Engineer: The target is the alkaline shock family protein YloU from Pseudonocardia: MPDVPDRAADVAAAVLAHPDIARLDGGPFGTVASYRPGRRRLLGVRIGAGDEPVELAVVVRLGTPLPQLAEELGAVVRGVLGPVPVEVTFSDVVSAPGPAAARPGGDRPDP

The starting binder is a nanobody, numbered sequentially along its chain: QVQLVESGGGLVQAGGSLRLSCAASGSSFSILLMGWYRQAPGKQREVVATSTSGGTTNYADSVKGRFTISRDNDKNTVDLQMNNLKPEDTADYYCRASVLIDDEAFTAYWGQGTQVTVSS

The two are predicted to dock like this:
Amino acid sequence: MPDVPDRAADVAAAVLAHPDIARLDGGPFGTVASYRPGRRRLLGVRIGAGDEPVELAVVVRLGTPLPQLAEELGAVVRGVLGPVPVEVTFSDVVSAPGPAAARPGGDRPDP
Amino acid sequence: QVQLVESGGGLVQAGGSLRLSCAASGSSFSILLMGWYRQAPGKQREVVATSTSGGTTNYADSVKGRFTISRDNDKNTVDLQMNNLKPEDTADYYCRASVLIDDEAFTAYWGQGTQVTVSS
């Protein structure tokens, strides 16, 4: 039924509300996605069948330690869908949003 | 590409009110969520309030009952009414829009921010 893509969009919106999330993507293998009838796939959220985990794939801003961020995102998903297992993939880490100040050393900018 | 334009910040006495506004513009996108975020000096940026296109709202615990988010889907605007302001509400306030680009890609855009200062 078409309700599955609606739930995935609700999860994606809730996840994107977290300020450390820059975007959702399909993960390293392009497999984290949801399908809507007659439309392109939605990247970044896959709600599995039965007791399968909900999968997230996100690109994040450098800042919060990733294990802590994964716990926070799991709680966000469960706030939308109820008690489900959640697996989070961090596909990339990017600089702060908007124009970023230059950083000494030439490495990836910190938040 | 989505552009966000914020207005309404300023200096206000504790107990006072301000109203922030944000308008989103651009092409080839659907806005799923708009919201207000803030960053006080020395702190991480945090969510203040969000509103989905379907009308679901969420608030940080520290602002519940004092702040009200409202959204106009036709104008792609989101406003934040801030009442009973406290010095701890002093921060840069940023509009953020979470969007679906080309019916596939979820991403977020930020405004440049507006300063709110609440004096004792």
């Amino acid at each position: 039924m078409p309700d599955v893509p609606d739930r995935a969009a609700d999860v994606a919106a809730a996840v994107l509300a977290h300020p450390d999330i820059a975007r959702l993507d399909g993960g390293p293998f392009g497999t984290v996605a949801s399908y809507r009838p007659g439309r392109r796939r939605l990247l970044g959220v896959r709600i599995g069948a039965g007791d399968e985990p909900v999968e997230l794939a996100v690109v994040v801003r450098l800042g919060t330690p990733l294990p802590q961020l994964a716990e926070e995102l799991g709680a966000v998903v469960r706030g939308v869908l109820g008690p489900v297992p959640v697996e989070v993939t961090f596909s990339d880490v990017v600089s702060a949003p908007g124009p970023a100040a230059a950083r000494p050393g030439g490495d990836r900018p910190d938040p | 590409q989505v552009q966000l334009v914020e207005s309404g910040g300023g200096l206000v006495q504790a107990g006072g009110s301000l109203r922030l506004s944000c308008a989103a513009s651009g092409s080839s996108f659907s806005i799923l969520l708009m919201g207000w975020y803030r960053q006080a000096p020395g702190k991480q940026r945090e969510v203040v309030a969000t509103s989905t296109s379907g009308g679901t709202t969420n608030y940080a615990d520290s602002v519940k009952g004092r702040f009200t988010i409202s959204r106009d889907n036709d104008k792609n605007t989101v406003d934040l009414q801030m009442n009973n302001l406290k010095p701890e509400d002093t921060a840069d306030y940023y509009c953020r829009a979470s969007v679906l680009i080309d019916d596939e890609a979820f991403t977020a855009y930020w405004g440049q921010g507006t300063q709110v200062t609440v004096s004792s």

Analyst: Every structure and binding effect here is computed, not measured.

Engineer: Are Leu32Val and Ala108Pro together predicted to make this binder stickier to the target?

Analyst: No, far less sticky. In the starting design, Leu32 in CDR1 rests on target Ala13, and Ala108 in CDR3 forms a backbone hydrogen bond with target Ala22. Valine has less reach and proline lacks an amide hydrogen, so either could be responsible. The variant has no reliable pose to inspect.

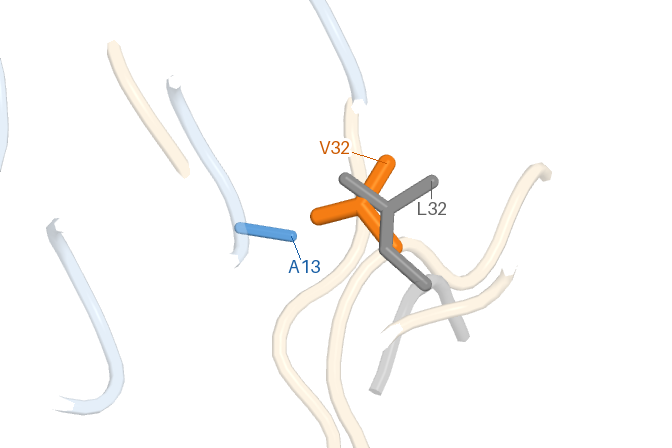
Leu32Val beside target Ala13, with the old side chain gray, the new one orange and target residues blue. Here and below, any dashes link polar atoms that lie close in one sampled model; the text counts only contacts that most of the models share.

Engineer: Is the combination of Arg96Tyr, Phe106Met and Thr107Phe, all in CDR3, harmful or helpful?

Analyst: Harmful, the predictions say. Binder Arg96 hydrogen-bonds to the backbone of target Leu16 and Ile21, while binder Phe106 lies against target Ala12, Leu16, Leu24 and Leu42. Losing the arginine's donors or the aromatic ring could be costly, but the new pose is uncertain and the effects cannot be separated.

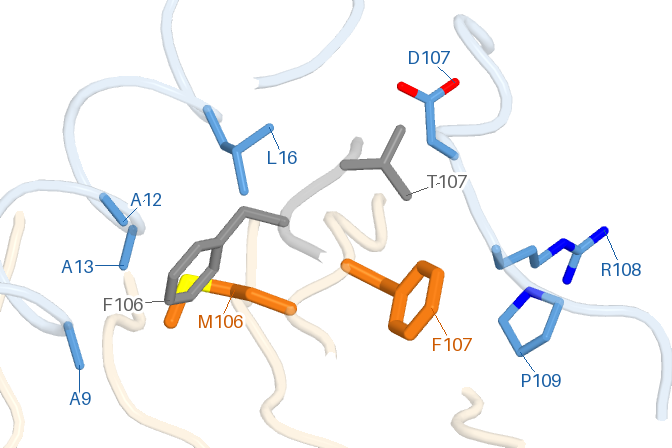
Phe106Met and Thr107Phe near target Ala9, Ala12, Ala13 and Leu16.

Engineer: Does predicted binding get worse or better with Arg96Tyr and Thr107Leu?

Analyst: Much worse, most likely, with no dependable pose. The binder keeps Phe106 this time, so that ring is not enough. Tyrosine cannot reproduce arginine's spread of hydrogen-bond donors, though leucine might also crowd target Leu16, Ala22 and Arg23, which Thr107 only grazes.

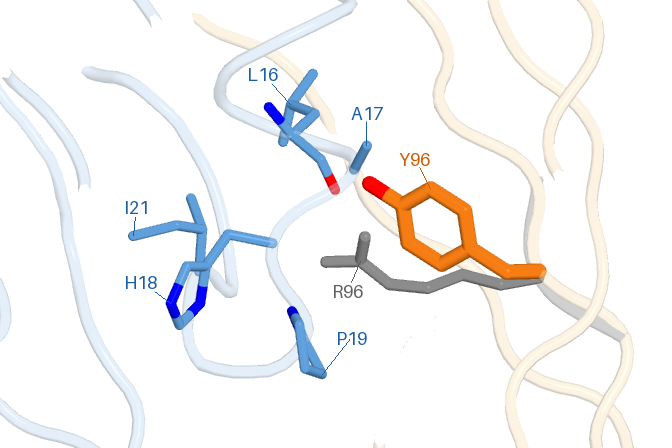
Arg96Tyr, laid onto the earlier pose, near target Leu16, His18 and Ile21.

Engineer: Determine whether a variant with Leu100Arg, Glu104Trp and Thr107Val retains, exceeds or falls short of the predicted binding of the best design so far.

Analyst: It falls far short. In CDR3, Leu100 contacts target Leu42, and Glu104 forms salt bridges with target Arg40 and Arg41. Removing a negative charge and adding a positive one near those arginines may be unfavorable, although no firm pose supports that inference.

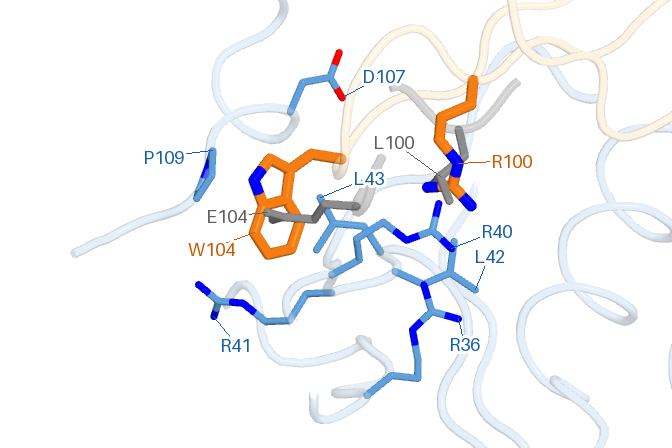
Glu104Trp and Leu100Arg near target Arg40, Arg41, Leu42 and Leu43.

Engineer: Is modelled binding impaired by Leu33Trp, Asp102Trp and Thr107Ile?

Analyst: Yes, severely impaired. Leu33 in CDR1 sits against target Ala17, and Asp102 in CDR3 brushes target Arg40. Tryptophan may be too bulky against the helix carrying Ala17, but the variant cannot be placed with confidence, and any of these mutations could contribute.

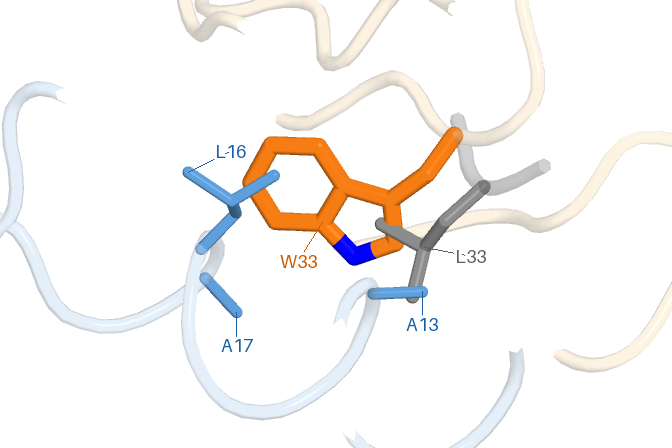
Leu33Trp near target Ala13, Leu16 and Ala17.

Engineer: Does the variant with Ser98Lys and Ala108Phe retain less predicted affinity than the best design so far?

Analyst: Yes, far less. Ser98 in CDR3 nestles against target Leu16, and binder Ala108 lies backbone to backbone with target Ala22. Both are small residues at close quarters, so larger ones plausibly hold the proteins apart. No convincing pose emerges.

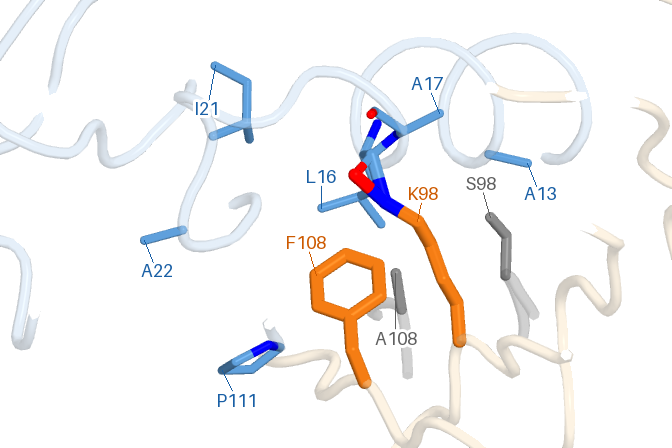
Ala108Phe and Ser98Lys near target Leu16, Ile21 and Ala22.

Engineer: Should Arg96Trp, Glu104Trp and Thr107Tyr make the binder stickier?

Analyst: No, it is predicted to be much less sticky. Large rings replace the arginine that bonds to the target's backbone, the glutamate that pairs with its arginines, and a lightly engaged threonine. Lost polar contacts and added bulk are both plausible causes, and the pose is too uncertain to distinguish them.

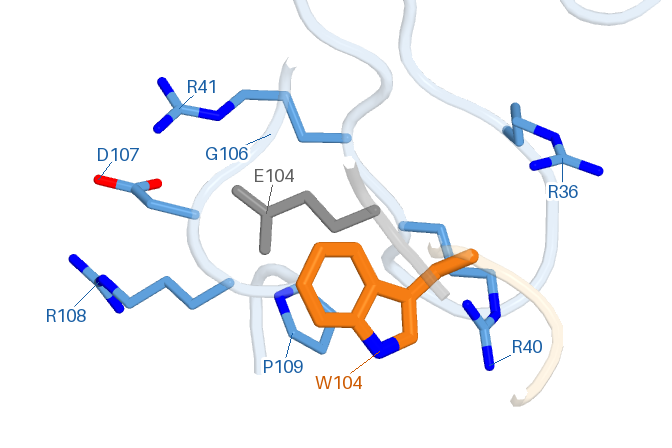
Glu104Trp near target Arg36, Arg40 and Arg41.

Engineer: Is pairing Leu33Ile with Ser98Met harmful or helpful?

Analyst: Very harmful, apparently, with no trustworthy pose in the prediction. Isoleucine branches closer to the backbone than leucine, which could spoil the fit against target Ala17. Methionine, like lysine earlier, may be too long for the space beside target Leu16. Neither is tested alone.

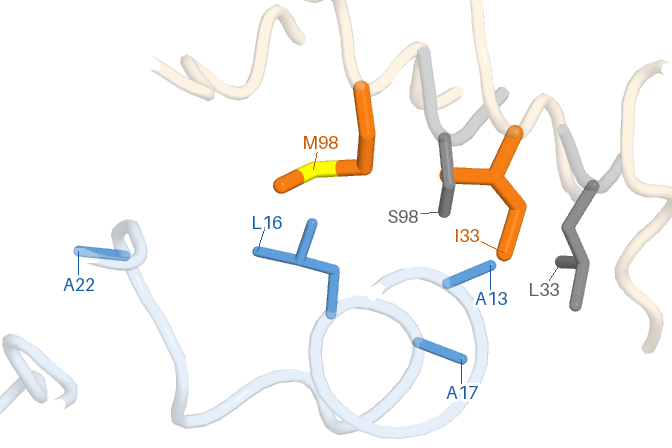
Leu33Ile and Ser98Met near target Ala13, Leu16 and Ala17.

Engineer: Does predicted binding get worse or better with Phe106Tyr alone?

Analyst: Much better, most likely, and this becomes the best design so far. The ring still meets target Leu16 and Leu42 and the backbone bond to target Leu24 remains, though packing against target Ala12 and Leu24 recedes. The binder shifts, bringing its Leu33 onto target Leu16 and its Thr107 onto target Arg23. Binder Asp103 and Glu104 lose their backbone bonds to target Arg36 and Leu43. The hydroxyl has no evident partner, so the gain may come from the reseating, but the contacts do not fully explain it.

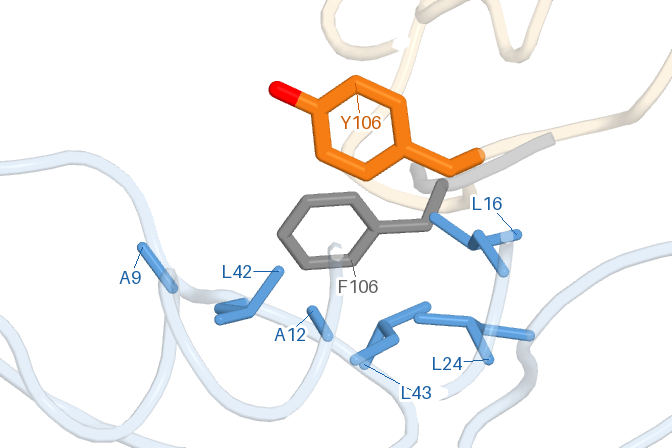
Phe106Tyr among target Ala12, Leu16, Leu24 and Leu42.

Engineer: With Tyr106 in place, determine whether adding Leu33Lys, Glu104Tyr and Ala105Asn retains, exceeds or falls short of that predicted binding.

Analyst: It falls well short, and the pose is unresolved. Binder Glu104 has no steady contact by now, but Leu33 covers target Leu16 and Ala17, and Ala105 in CDR3 touches target Leu43. Putting lysine and asparagine against those nonpolar residues probably costs more than it returns.

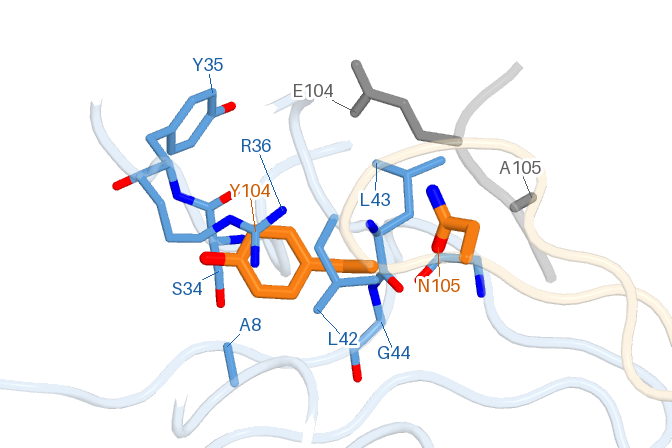
Glu104Tyr and Ala105Asn, laid onto the earlier pose, near target Arg36, Leu42 and Leu43.

Engineer: Is modelled binding impaired by Arg96Leu with Thr107Trp?

Analyst: Yes, badly impaired, without a credible pose. Binder Arg96 now bonds to the backbone of target Leu16, His18 and Ile21, which a leucine side chain cannot do. Tryptophan may also fit poorly where Thr107 meets target Arg23. Every Arg96 replacement comes with a Thr107 mutation, so the arginine's importance remains an inference.

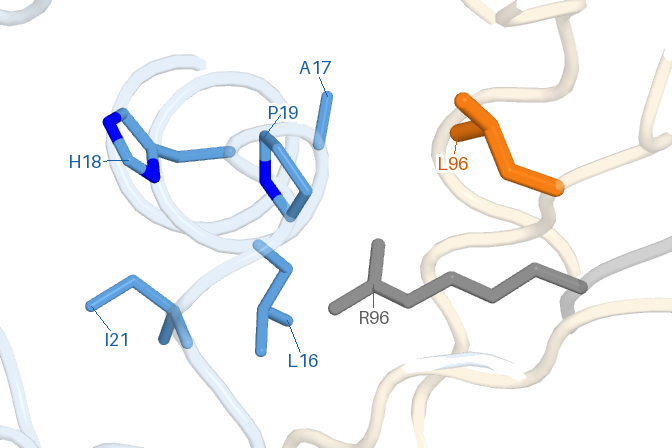
Arg96Leu near target Leu16, His18 and Ile21.

Engineer: Does the variant with Leu32Ile and Asp103Glu retain less predicted affinity than the best design so far?

Analyst: Yes, it retains less. Ile32 still touches target Ala13. Where Asp103 in CDR3 only skims target Arg40, Glu103 makes a backbone bond to target Arg36. As the pose moves, binder Glu104 regains its bonds to target Arg40 and Leu43, and Tyr106 reaches target Ala12. However, binder Leu33 leaves target Leu16 and Ala17, and Thr107 leaves target Arg23. That lost packing seems to outweigh the gains.

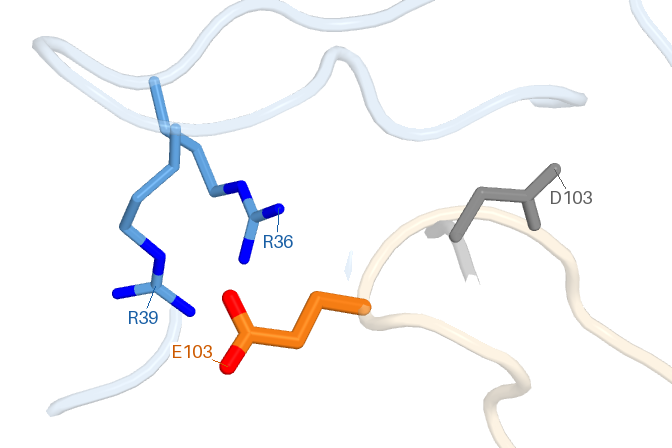
Asp103Glu near target Arg36 and Arg39, with the old binder laid onto the new pose.

Engineer: Is Tyr106Lys expected to make the binder stickier?

Analyst: No, far less sticky, and the prediction settles on no clear pose. The tyrosine ring lies against target Leu16 and Leu42. Lysine takes away that broad surface and brings a charge to a greasy patch, which probably explains the loss.

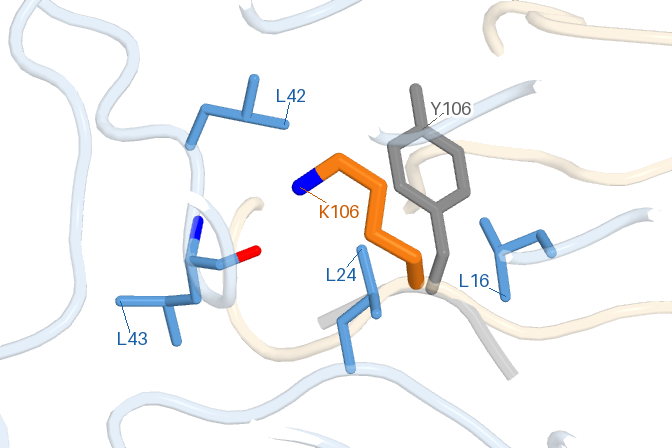
Tyr106Lys near target Leu16, Leu24, Leu42 and Leu43.

Engineer: Are Ser98Ala and Asp103Gly together harmful or helpful?

Analyst: Helpful, by prediction, and both carry into the new best design so far. Ala98 keeps the contact with target Leu16, while Gly103, like the aspartate, hardly reaches target Arg40. With a shift in pose, binder Glu104 recovers its backbone bond to target Leu43, and Leu33 slips off target Leu16. A small nonpolar side chain may suit that leucine, and glycine may relax the loop, but neither can be credited alone.

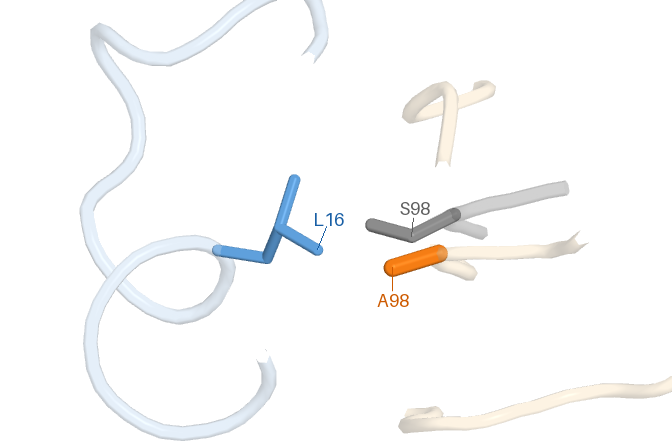
Ser98Ala beside target Leu16.

Engineer: Does predicted binding get worse or better with Ile101Phe?

Analyst: Most likely neither. This CDR3 position makes no lasting contact with the target as isoleucine or as phenylalanine, so the ring seems to have nothing to engage. The best design so far keeps Ile101.

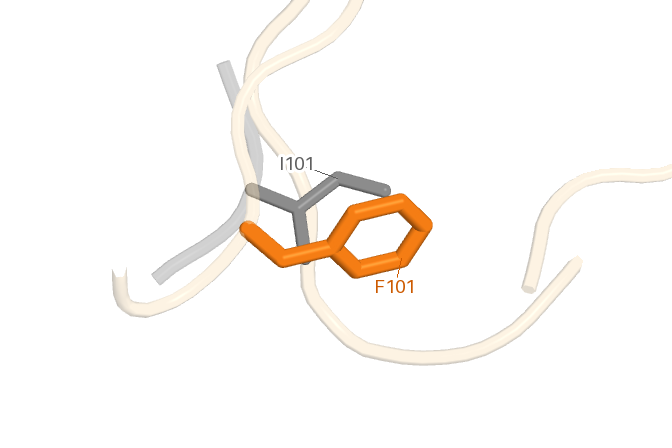
Ile101Phe, with no target residue close enough to be drawn.

Engineer: Determine whether the Ala108Tyr variant retains, exceeds or falls short of the predicted binding of the best design so far.

Analyst: It falls far short, with no secure pose. Here the position is tested alone. Tyrosine could in principle make the same backbone bond to target Ala22, so the likely problem is room for the ring. That fits the earlier loss with phenylalanine at this position.

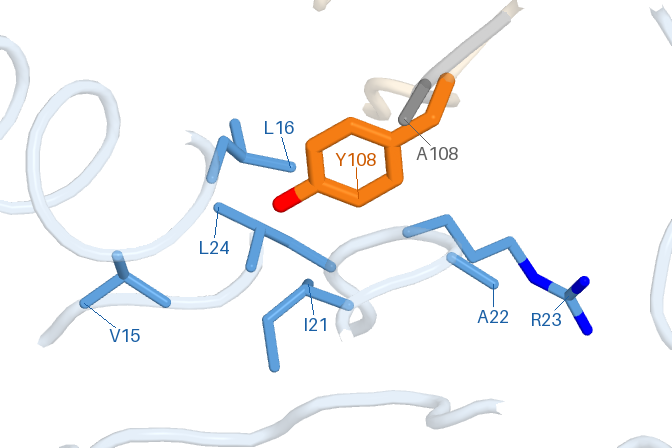
Ala108Tyr, laid onto the earlier pose, near target Ile21, Ala22 and Arg23.

Engineer: Is modelled binding impaired by Thr52Ile and Tyr106Val?

Analyst: Yes, impaired. In CDR2, Thr52 grazes target Ala13, and Ile52 only adds a faint touch on target Asp10. Val106 keeps target Leu16, Leu24 and Leu42 and the backbone bond, but misses Ala12, which the tyrosine reaches in the best design so far. The binder moves: its Arg96 gains a bond to the backbone of target Pro19, while its Leu32 leaves target Ala12 and its Thr107 leaves target Arg23. Valine may underfill the patch, though Ile52 could share the blame.

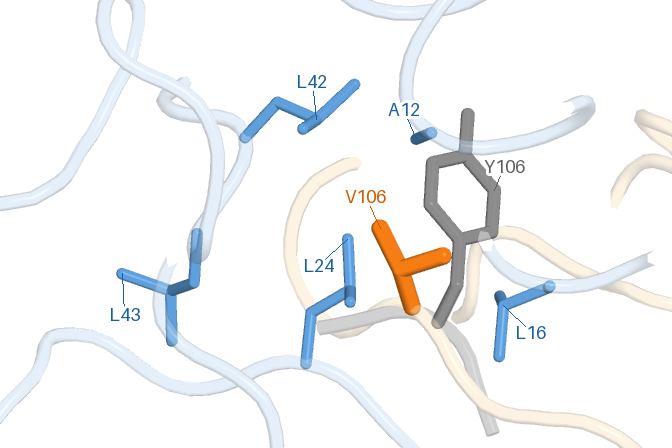
Tyr106Val among target Ala12, Leu16, Leu24 and Leu42.

Engineer: Does the variant with Gly54Ser, Thr57Ile and Leu100Asp retain less predicted affinity than the best design so far?

Analyst: No, it holds more, and takes over as the best design so far. In CDR2, Ser54 comes just within reach of target Asp10, and position 57 still has no steady contact. Asp100 gives up the leucine's faint touch on target Leu42. The pose adjusts so that binder Thr52 settles on target Ala13, while Glu104 lets go of target Arg41 and Leu43. Extra negative charge might suit the target's arginine-rich loop, but Asp100 forms no salt bridge, and the contacts leave the gain largely unexplained.

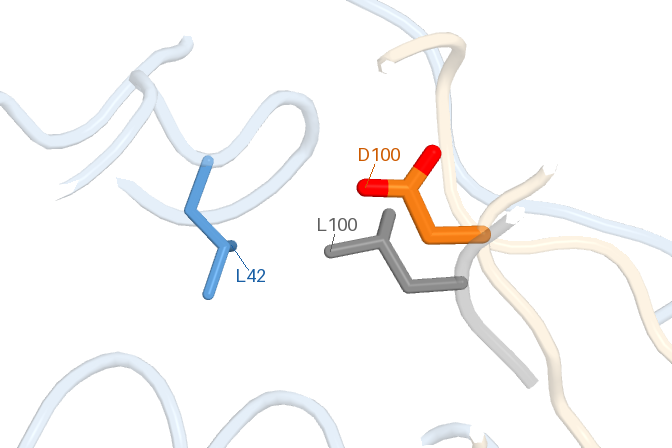
Leu100Asp near target Leu42.

Engineer: Is Tyr106Trp expected to make the binder stickier?

Analyst: No, much less sticky. Tryptophan keeps target Leu16, Leu42 and the backbone bond to Leu24, and extends its packing to target Ala9, Ala12 and Leu24. Binder Asp102 also gains a salt bridge with target Arg40. Yet binder Leu32 comes away from target Ala12 and Ala13, and Thr52 from Ala13. The larger ring appears to lever CDR1 and CDR2 off the helix, so Tyr106 stays.

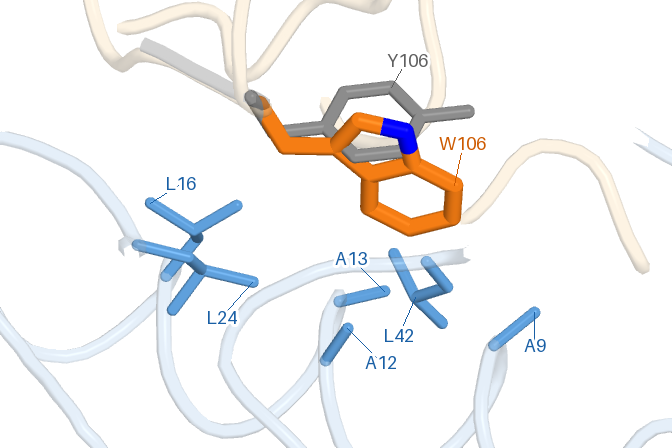
Tyr106Trp near target Ala9, Ala12, Ala13, Leu16, Leu24 and Leu42.

Engineer: Which design is best overall?

Analyst: The one carrying Gly54Ser, Thr57Ile, Ser98Ala, Leu100Asp, Asp103Gly and Phe106Tyr. It is predicted to bind far better than the start, with a confidently modelled interface. Its sequence is: QVQLVESGGGLVQAGGSLRLSCAASGSSFSILLMGWYRQAPGKQREVVATSTSSGTINYADSVKGRFTISRDNDKNTVDLQMNNLKPEDTADYYCRAAVDIDGEAYTAYWGQGTQVTVSS

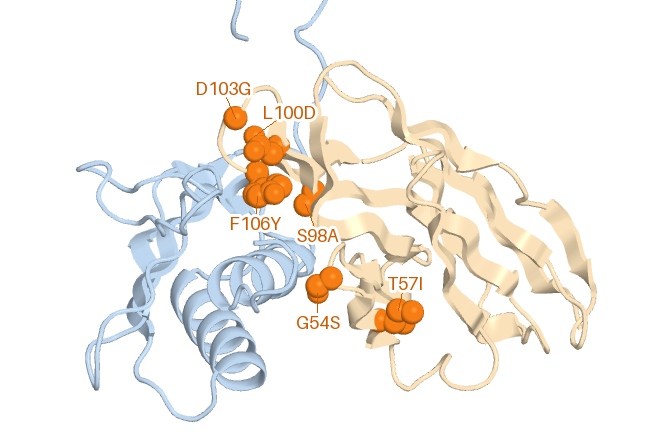
The final complex, with the target pale blue, the binder pale orange and side chains that differ from the start as orange spheres.

Engineer: What does this target want from a binder?

Analyst: The predictions favor a snug, mostly nonpolar fit against the target's helix at Ala12, Ala13, Leu16 and Ala17. Binder Leu32, Leu33, Thr52 and a small Ala98 supply it. At binder position 106 they favor tyrosine, ahead of phenylalanine, lying against target Leu16 and Leu42.

They also favor hydrogen bonds to the target's backbone. Binder Arg96 reaches Leu16, Ala17, His18 and Ile21, framework Tyr37 bonds to Ala17, and the backbones of Tyr106 and Ala108 pair with Leu24 and Ala22. Around these, binder Ala105 meets target Leu43, Thr107 meets Arg23, and framework Tyr37 and Trp110 rest on Pro19.

The clearest things to avoid are lysine or tryptophan at binder position 106 and a large ring at 108. Long side chains at 98 and replacements of Leu32, Leu33, Arg96 or Thr107 also look unfavorable, though only combined mutations support that. Binder positions 100 to 103 appear more tolerant, and the final design does without the starting salt bridges. Added contacts are not favored when they pull the binder off the helix.